A nanobody against an AlpA family phage regulatory protein

The target is an AlpA family phage regulatory protein from Pseudomonadota, possibly a single domain of it.

Target sequence: MPSAYQSTKDLCERFRCSSRTLFRRMRRADNPFPAPAIAHAGSFNLWDADEVSAWETHERERSRNALTSFPAAASLGGQP

Starting nanobody: QVQLVESGGGVVQAGGSLRLSCAASGSGSTIVATAWYRQAPGNVRRLVAAILLRNGTPNYEDSVRGRFTISRDNAENTVSLQMNSLKPEDTAIYYCNVITRPYSGRLYQLSWGQGTQVTVSS

Predicted starting complex, target first:
């Protein structure tokens, strides 16, 4: 599949957040937001869309596990 | 869809010069940046030089700064890499790269040329 990229503006629209929030997520210890794959002089940053989607999937899993950390919920199945 | 045509590679003695050119054509996309990458035998492809087409300052790998110059030609919609003071370490396949935004798409895409060999003999 061809690689596809998103700008800072695209990501702010996708996640309904500020660029400041986006960069703060990059500094998190647990599941940090990925670094830009392309950074040219002149301050254009591009993120690999697949890396962003993988981060989002992992982030949803983190949130679901925090809500269902009780072992019985985990043993019922239905997890990917 | 953007099509890339590269030219200018070849064999040259150390200290010599070459000029690589990359012509981009196509419809349905806006070109926002161009770059040259190179890949030496046994190594990964690395950025050599890049430029944003509208307002970008050229960016260079440290080892080529002062020797290579990336430039664009508005009339021909081409980007060039002038390579001066060539060294045997510059021997590699050089690839033209463009970053585009399709009119109908929401994502940026990269397009690559086929590559052109540059060989610098001592």
């Amino acid at each position: 599949m061809p690689s596809a990229y998103q700008s800072t503006k695209d990501l702010c629209e996708r996640f309904r957040c500020s660029s400041r929030t986006l960069f703060r997520r990059m500094r998190r210890a647990d599941n940090p937001f990925p670094a830009p794959a392309i950074a040219h002089a002149g301050s254009f940053n591009l993120w690999d869309a697949d890396e962003v989607s993988a981060w989002e999937t992992h982030e949803r899993e983190r949130s679901r596990n925090a809500l269902t950390s009780f072992p019985a919920a985990a043993s019922l199945g239905g997890q990917p | 869809q953007v099509q890339l045509v590269e030219s200018g590679g070849g064999v040259v003695q150390a200290g010599g010069s070459l000029r690589l050119s990359c012509a981009a054509s196509g419809s349905g996309s806006t070109i926002v940046a161009t770059a040259w990458y190179r890949q030496a035998p046994g190594n990964v492809r690395r950025l050599v030089a890049a430029i944003l087409l509208r307002n970008g300052t050229p960016n260079y790998e440290d080892s080529v700064r002062g020797r290579f110059t990336i430039s664009r030609d508005n009339a021909e919609n081409t980007v060039s890499l002038q390579m001066n003071s060539l060294k045997p370490e510059d021997t590699a396949i050089y690839y033209c790269n463009v970053i585009t935004r399709p009119y109908s798409g929401r994502l940026y895409q990269l397009s690559w040329g086929q590559g052109t060999q540059v060989t610098v003999s001592s």

Residues are numbered sequentially along each chain, without an antibody numbering scheme. All structures and effects on binding here come from computation, not experiment.

The starting binder lays CDR3 along the target's N-terminal strand. Binder Tyr108 makes a backbone hydrogen bond with target Tyr5 and rests against Tyr5, Gln6, Ser7 and Leu46. Beside it, binder Leu107 covers target Ala4 and Gln6, and Leu110 meets Tyr5. Binder Ile99 contacts target Leu46, while Arg101 forms a salt bridge with the target's helical Asp10. In CDR2, binder Ala50, Leu52 and Asn59 touch target His40, Phe44 and Ala41, respectively.

Candidate 1. The L52V, R101H variant is predicted to underperform the starting design in binding. No reliable pose emerges. Valine shortens the side chain that lay against target Phe44, and histidine, shorter than arginine and mostly neutral, is a poor salt-bridge partner for target Asp10. Either edit could be responsible.

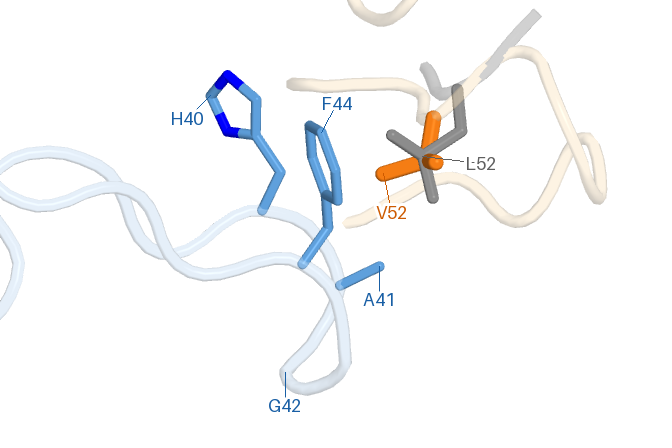
L52V near target His40, Ala41 and Phe44, with the old side chain gray, the new one orange and target residues blue. In every panel, a dashed line is a polar contact in that particular model; a bond that most other predictions lack is treated as absent in the text.

Candidate 2. Judged against the starting design, the P58D variant's modelled hold on the target is about the same. Neither proline nor aspartate at this CDR2 position makes steady contact with the target, which probably explains the indifference to a new charge. The edit is not kept.

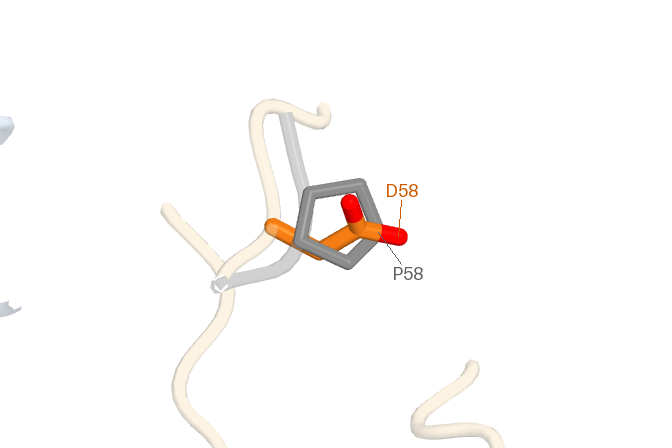
P58D with the old binder overlaid on the new pose and no target residue close enough to draw.

Candidate 3. Consider L52Y with Y108P. Relative to the starting design, predicted affinity is lowered, and the binder's placement becomes uncertain. Proline lacks an amide hydrogen and constrains the backbone, so it may disrupt the pairing of binder position 108 with target Tyr5. Tyrosine at 52 could also crowd target Phe44, and the effects cannot be separated.

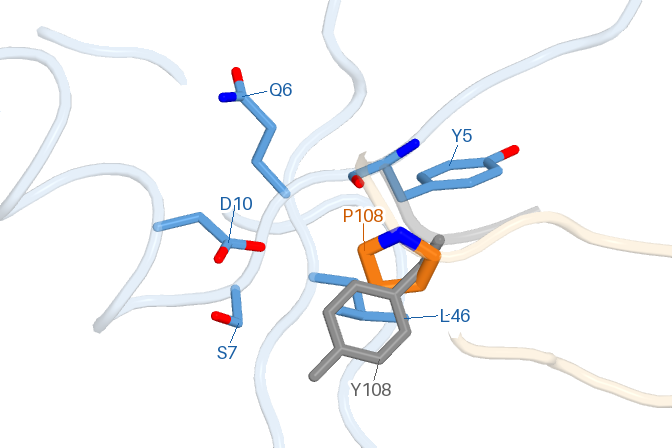
Y108P overlaid on the earlier pose, near target Tyr5, Gln6, Ser7 and Leu46.

Candidate 4. Once I99F is in the sequence, affinity is expected to be lower. The CDR3 isoleucine sits against target Leu46, whereas the variant has no dependable pose. Both side chains are hydrophobic, so the likelier difficulty is fitting a broad, rigid ring into this space.

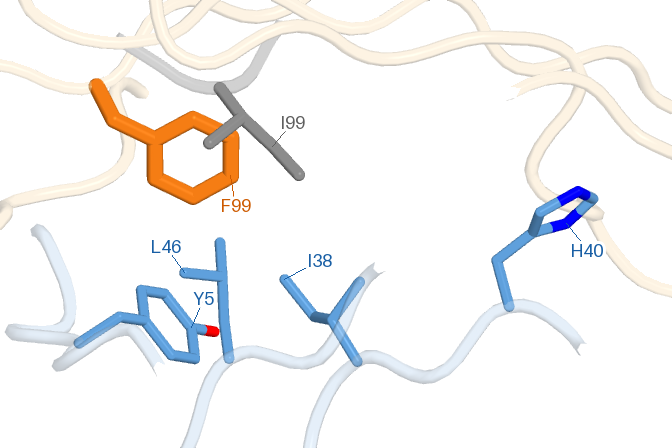
I99F among target Tyr5, Ile38, His40 and Leu46.

Candidate 5. With A50L, computed binding persists essentially unchanged. The alanine rests on target His40, while leucine only grazes His40 and Phe44, and binder Asn59 picks up contact with His40. The extra bulk seems to be accommodated without adding useful packing. Ala50 stays.

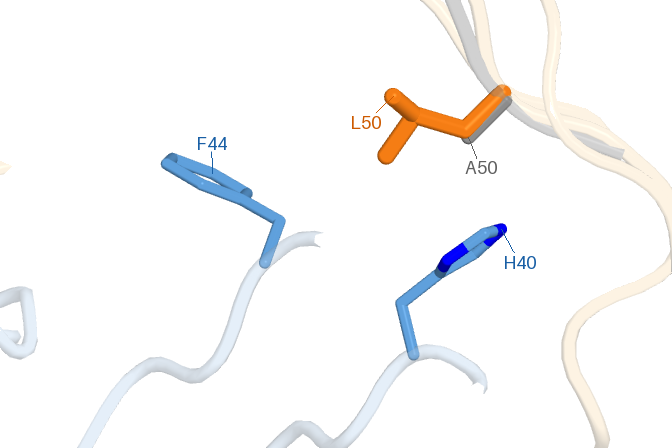
A50L near target His40 and Phe44, with the old binder overlaid on the new pose.

Candidate 6. The Y108W variant's predicted binding falls short of the starting design's. Tyrosine pairs its backbone with target Tyr5 and fits against Gln6, Ser7 and Leu46, but with tryptophan the complex cannot be placed with confidence. The larger indole may not fit while the backbones stay paired.

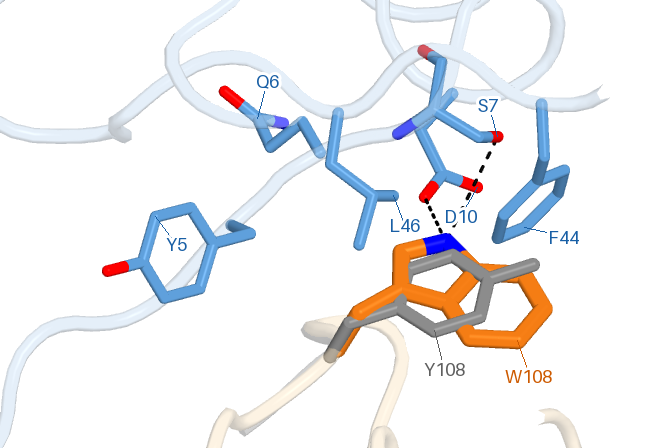
Y108W near target Tyr5, Gln6, Ser7, Phe44 and Leu46.

Candidate 7. Judged against the starting design, the Q109Y variant's modelled hold is firmer. The CDR3 glutamine only brushes target Ser3, whereas tyrosine lies against Ser3 and Ala4, its flat ring plausibly covering these small residues well. Elsewhere, binder Ala33 gains contact with target Phe44, and Leu110 draws away from target Tyr5. Q109Y is carried forward in the best design so far.

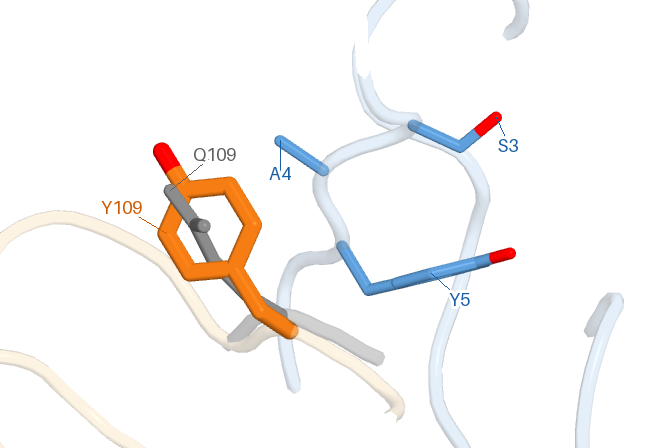
Q109Y beside target Ser3, Ala4 and Tyr5.

Candidate 8. Consider Y108H with Y109T. Relative to the best design so far, predicted affinity is sharply lowered, and no trustworthy pose is found. Histidine offers a smaller, more polar ring toward target Tyr5, Phe44 and Leu46, while threonine removes the ring over Ser3 and Ala4. Both may weaken the fit along the strand.

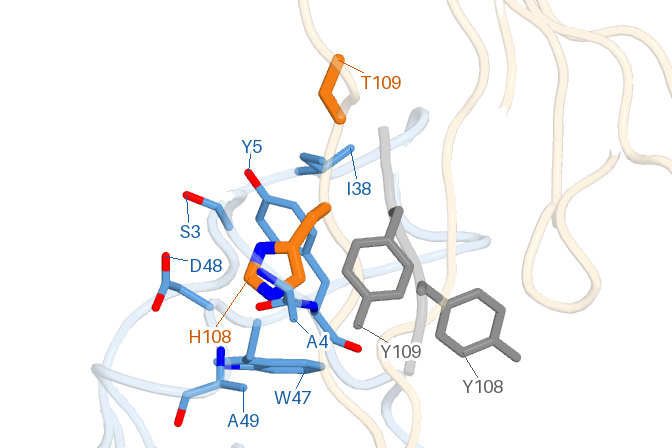
Y108H and Y109T overlaid on the earlier pose, near target Ser3, Ala4, Tyr5 and Ile38.

Candidate 9. Once L107I is in the sequence, affinity is expected to be much lower. Leucine contacts target Ala4 and Gln6, but the isoleucine variant yields no convincing pose. These side chains are isomers, which points to shape: branching next to the backbone may prevent leucine's close fit.

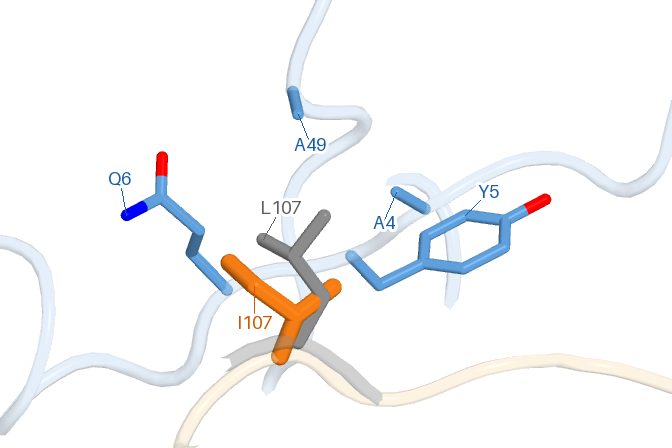
L107I near target Ala4, Tyr5, Gln6 and Ala49.

Candidate 10. With R101T and Y109M, computed binding deteriorates greatly, and the pose is left unresolved. Threonine cannot form a salt bridge with target Asp10, and methionine puts a flexible chain where a ring covered target Ser3 and Ala4. How much each edit costs is unknown.

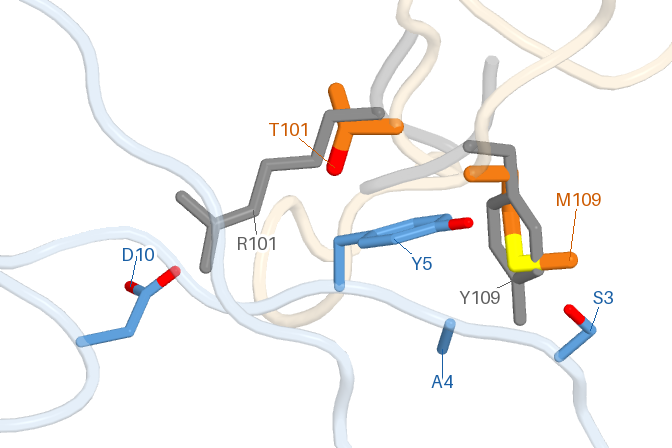
R101T and Y109M with target Ser3, Ala4, Tyr5 and Asp10.

Candidate 11. The A33I, Y108L variant is predicted to outperform the best design so far in binding. In CDR1, Ala33 touched target Phe44, and the larger isoleucine reaches His40 as well. Leu108 preserves the backbone hydrogen bond to target Tyr5 and lies against Tyr5, Gln6 and Ser7, giving up tyrosine's contacts with Phe44 and Leu46.

Binder framework residue Leu47 now meets target His40, and Asn59 hydrogen-bonds to target Ser43, while Ile99 loses a contact with Phe44. Fuller packing around His40 may account for the gain, though neither edit can be credited alone. Both are carried forward.

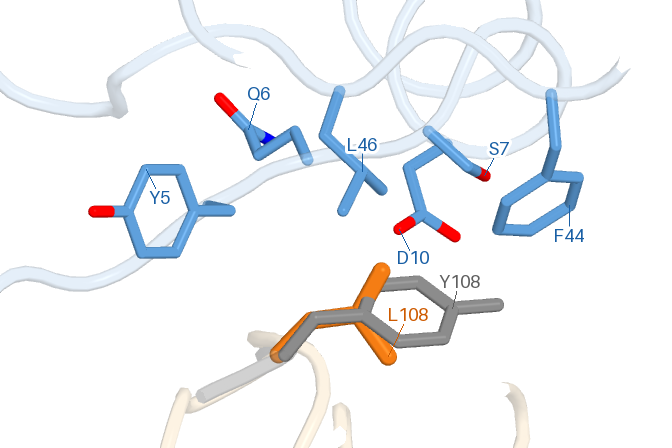
Y108L among target Tyr5, Gln6, Ser7, Phe44 and Leu46.

Candidate 12. Judged against the best design so far, the L110Q variant's modelled hold is firmer. The old leucine and the new, polar glutamine both make only glancing contact with target Tyr5 and Ile38, so the contacts do not explain the gain. L110Q is carried forward.

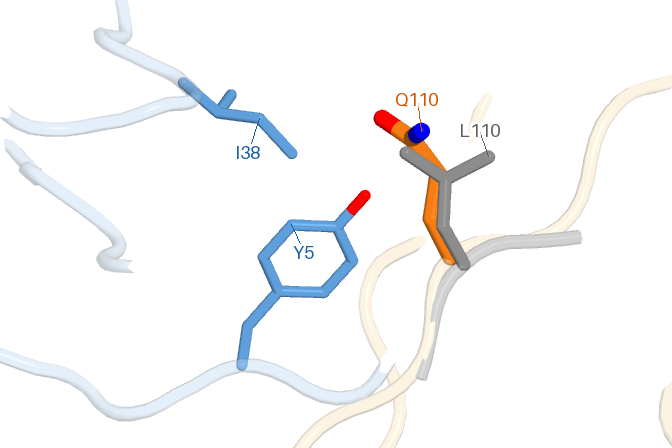
L110Q near target Tyr5 and Ile38.

Candidate 13. Consider I99V with R101K. Relative to the best design so far, predicted affinity is greatly lowered. Valine still touches target Leu46, but lysine scarcely reaches Asp10 and the salt bridge disappears. Binder Leu108 also loses target Gln6 and Ser7. New contacts, from binder Val32 to target Phe44 and from Gln110 to Tyr5, including a hydrogen bond, do not compensate. Arginine's reach and forked head may matter beyond its charge, although valine could share the blame.

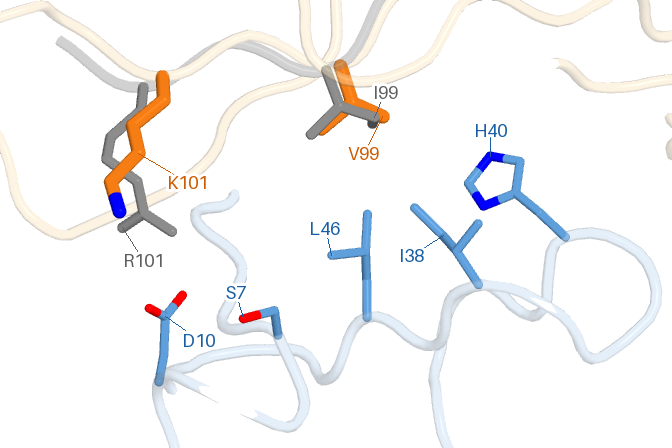
I99V and R101K with target Ser7, Asp10, Ile38 and Leu46.

Candidate 14. Once Y109T is in the sequence, affinity is expected to be far lower. Tyrosine covers target Ala4, whereas threonine merely skims Ser3 and Tyr5. Binder Leu107 gains target Ala49, but Leu108 loses Gln6. Made alone, this edit suggests that a short side chain cannot replace the ring, and it may explain part of candidate 8.

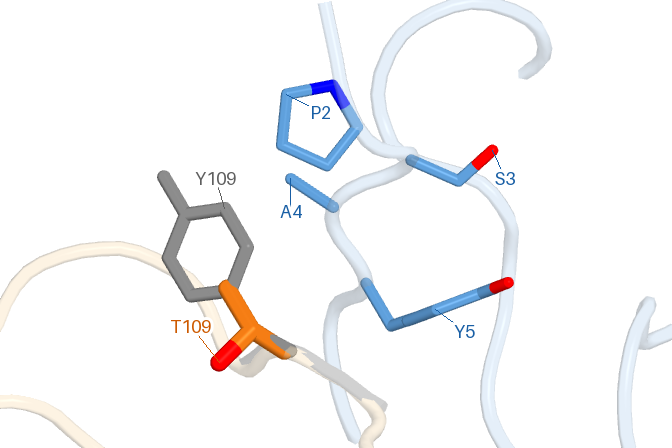
Y109T beside target Pro2, Ser3, Ala4 and Tyr5.

Candidate 15. With Y109N, computed binding deteriorates steeply. Asparagine makes only faint contact with target Ser3 and Ala4, and binder Leu107 again gains target Ala49. As with threonine and the original glutamine, a smaller polar side chain appears unable to supply tyrosine's broad packing surface.

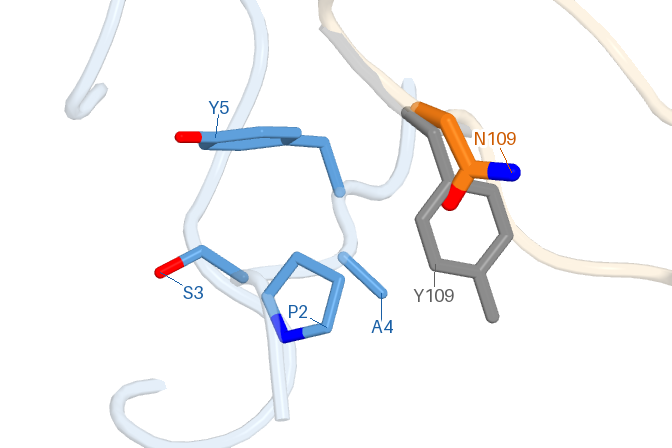
Y109N beside target Pro2, Ser3, Ala4 and Tyr5.

Candidate 16. The A50E, L108Q variant is predicted to bind far less well than the best design so far. Glu50 keeps alanine's contact with target His40 and adds a hydrogen bond to it. Gln108 retains the packing and backbone bond with target Tyr5 and hydrogen-bonds to Asp10, but loses Gln6 and Ser7. The new bonds may not repay the lost packing and the cost of stripping water from polar groups. Neither edit is isolated.

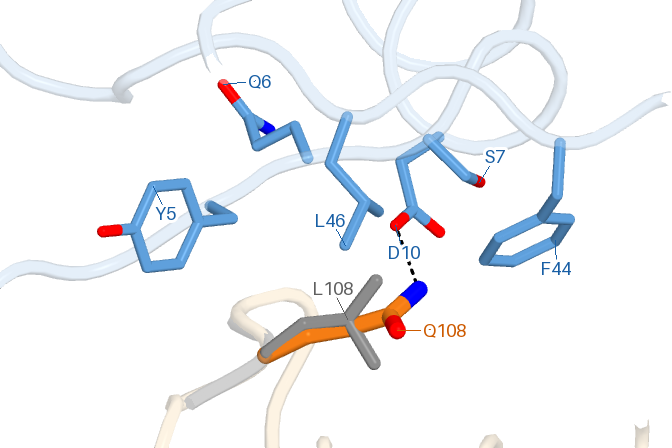
L108Q near target Tyr5, Gln6, Ser7 and Asp10.

Candidate 17. Judged against the best design so far, the A50N, L107T variant's modelled hold is much looser. Asn50 stays against target His40 and adds a hydrogen bond, while Thr107 keeps Ala4 but loses Gln6. The pose shifts, and binder Leu108 parts from target Gln6 and Ser7. Threonine branches next to the backbone, as isoleucine does in candidate 9, making it a plausible cause, though Asn50 may contribute.

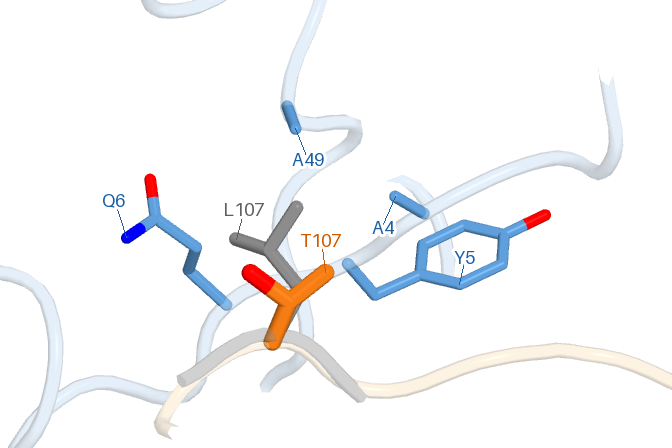
L107T near target Ala4, Tyr5, Gln6 and Ala49.

Candidate 18. Consider A50I. Relative to the best design so far, predicted affinity is lowered. Isoleucine trades alanine's contact with target His40 for one with Phe44, and binder Ile33 also loses His40. Leucine was tolerated here when position 33 was alanine, so the trouble may be isoleucine's shape or crowding with Ile33.

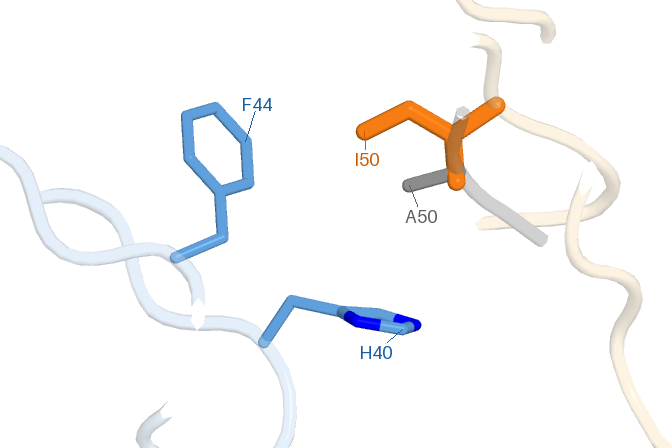
A50I near target His40 and Phe44.

Candidate 19. Once L108I is in the sequence, affinity is expected to be much lower. The backbone hydrogen bond and packing with target Tyr5 survive, but the side chain exchanges Gln6 and Ser7 for Leu46. Isoleucine's branching apparently steers it away from the strand, and the backbone bond alone seems insufficient.

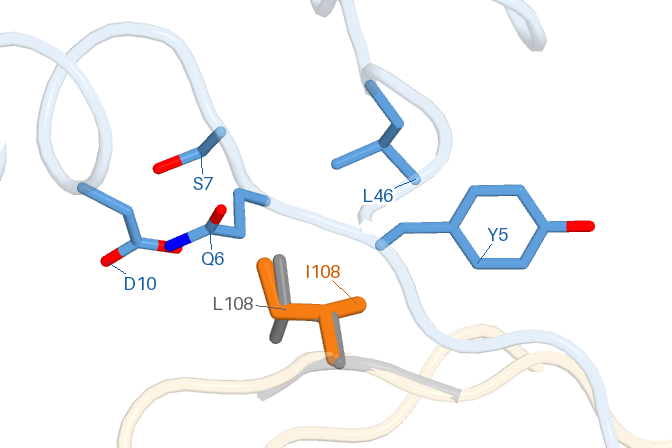
L108I among target Tyr5, Gln6, Ser7 and Leu46.

The best design overall is candidate 12, carrying A33I, Y108L, Q109Y and L110Q. Its predicted binding is far better than the starting design's, and its modelled interface is moderately confident.

Final sequence: QVQLVESGGGVVQAGGSLRLSCAASGSGSTIVITAWYRQAPGNVRRLVAAILLRNGTPNYEDSVRGRFTISRDNAENTVSLQMNSLKPEDTAIYYCNVITRPYSGRLLYQSWGQGTQVTVSS

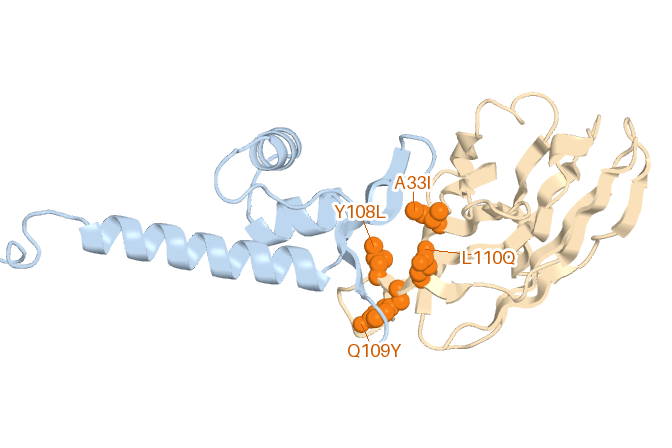
The final complex, with the target pale blue, the binder pale orange and the side chains that differ from the start shown as orange spheres.

The predictions favor a CDR3 that pairs its backbone with target Tyr5 and closely covers the strand from Ala4 to Ser7. That means leucine at binder 107, leucine at 108 (in company with Ile33, with tyrosine also workable) and tyrosine at 109. Nearby, they favor retaining Arg101 for target Asp10 and Ile99 for Leu46, although the arginine is only ever changed alongside another residue. Glutamine is preferred to leucine at 110, for unclear reasons.

Around target His40 and Phe44, the favored arrangement is nonpolar: binder Ile33, Leu47 and Leu52, with a small Ala50 and with Asn59 hydrogen-bonding to target Ser43. The predictions argue against isoleucine at 50, 107 or 108, larger rings at 99 or 108, and small polar residues at 109. Variants that add hydrogen bonds while losing contact with target Gln6 and Ser7 also fare poorly, so preserving the fit along that strand appears to come first.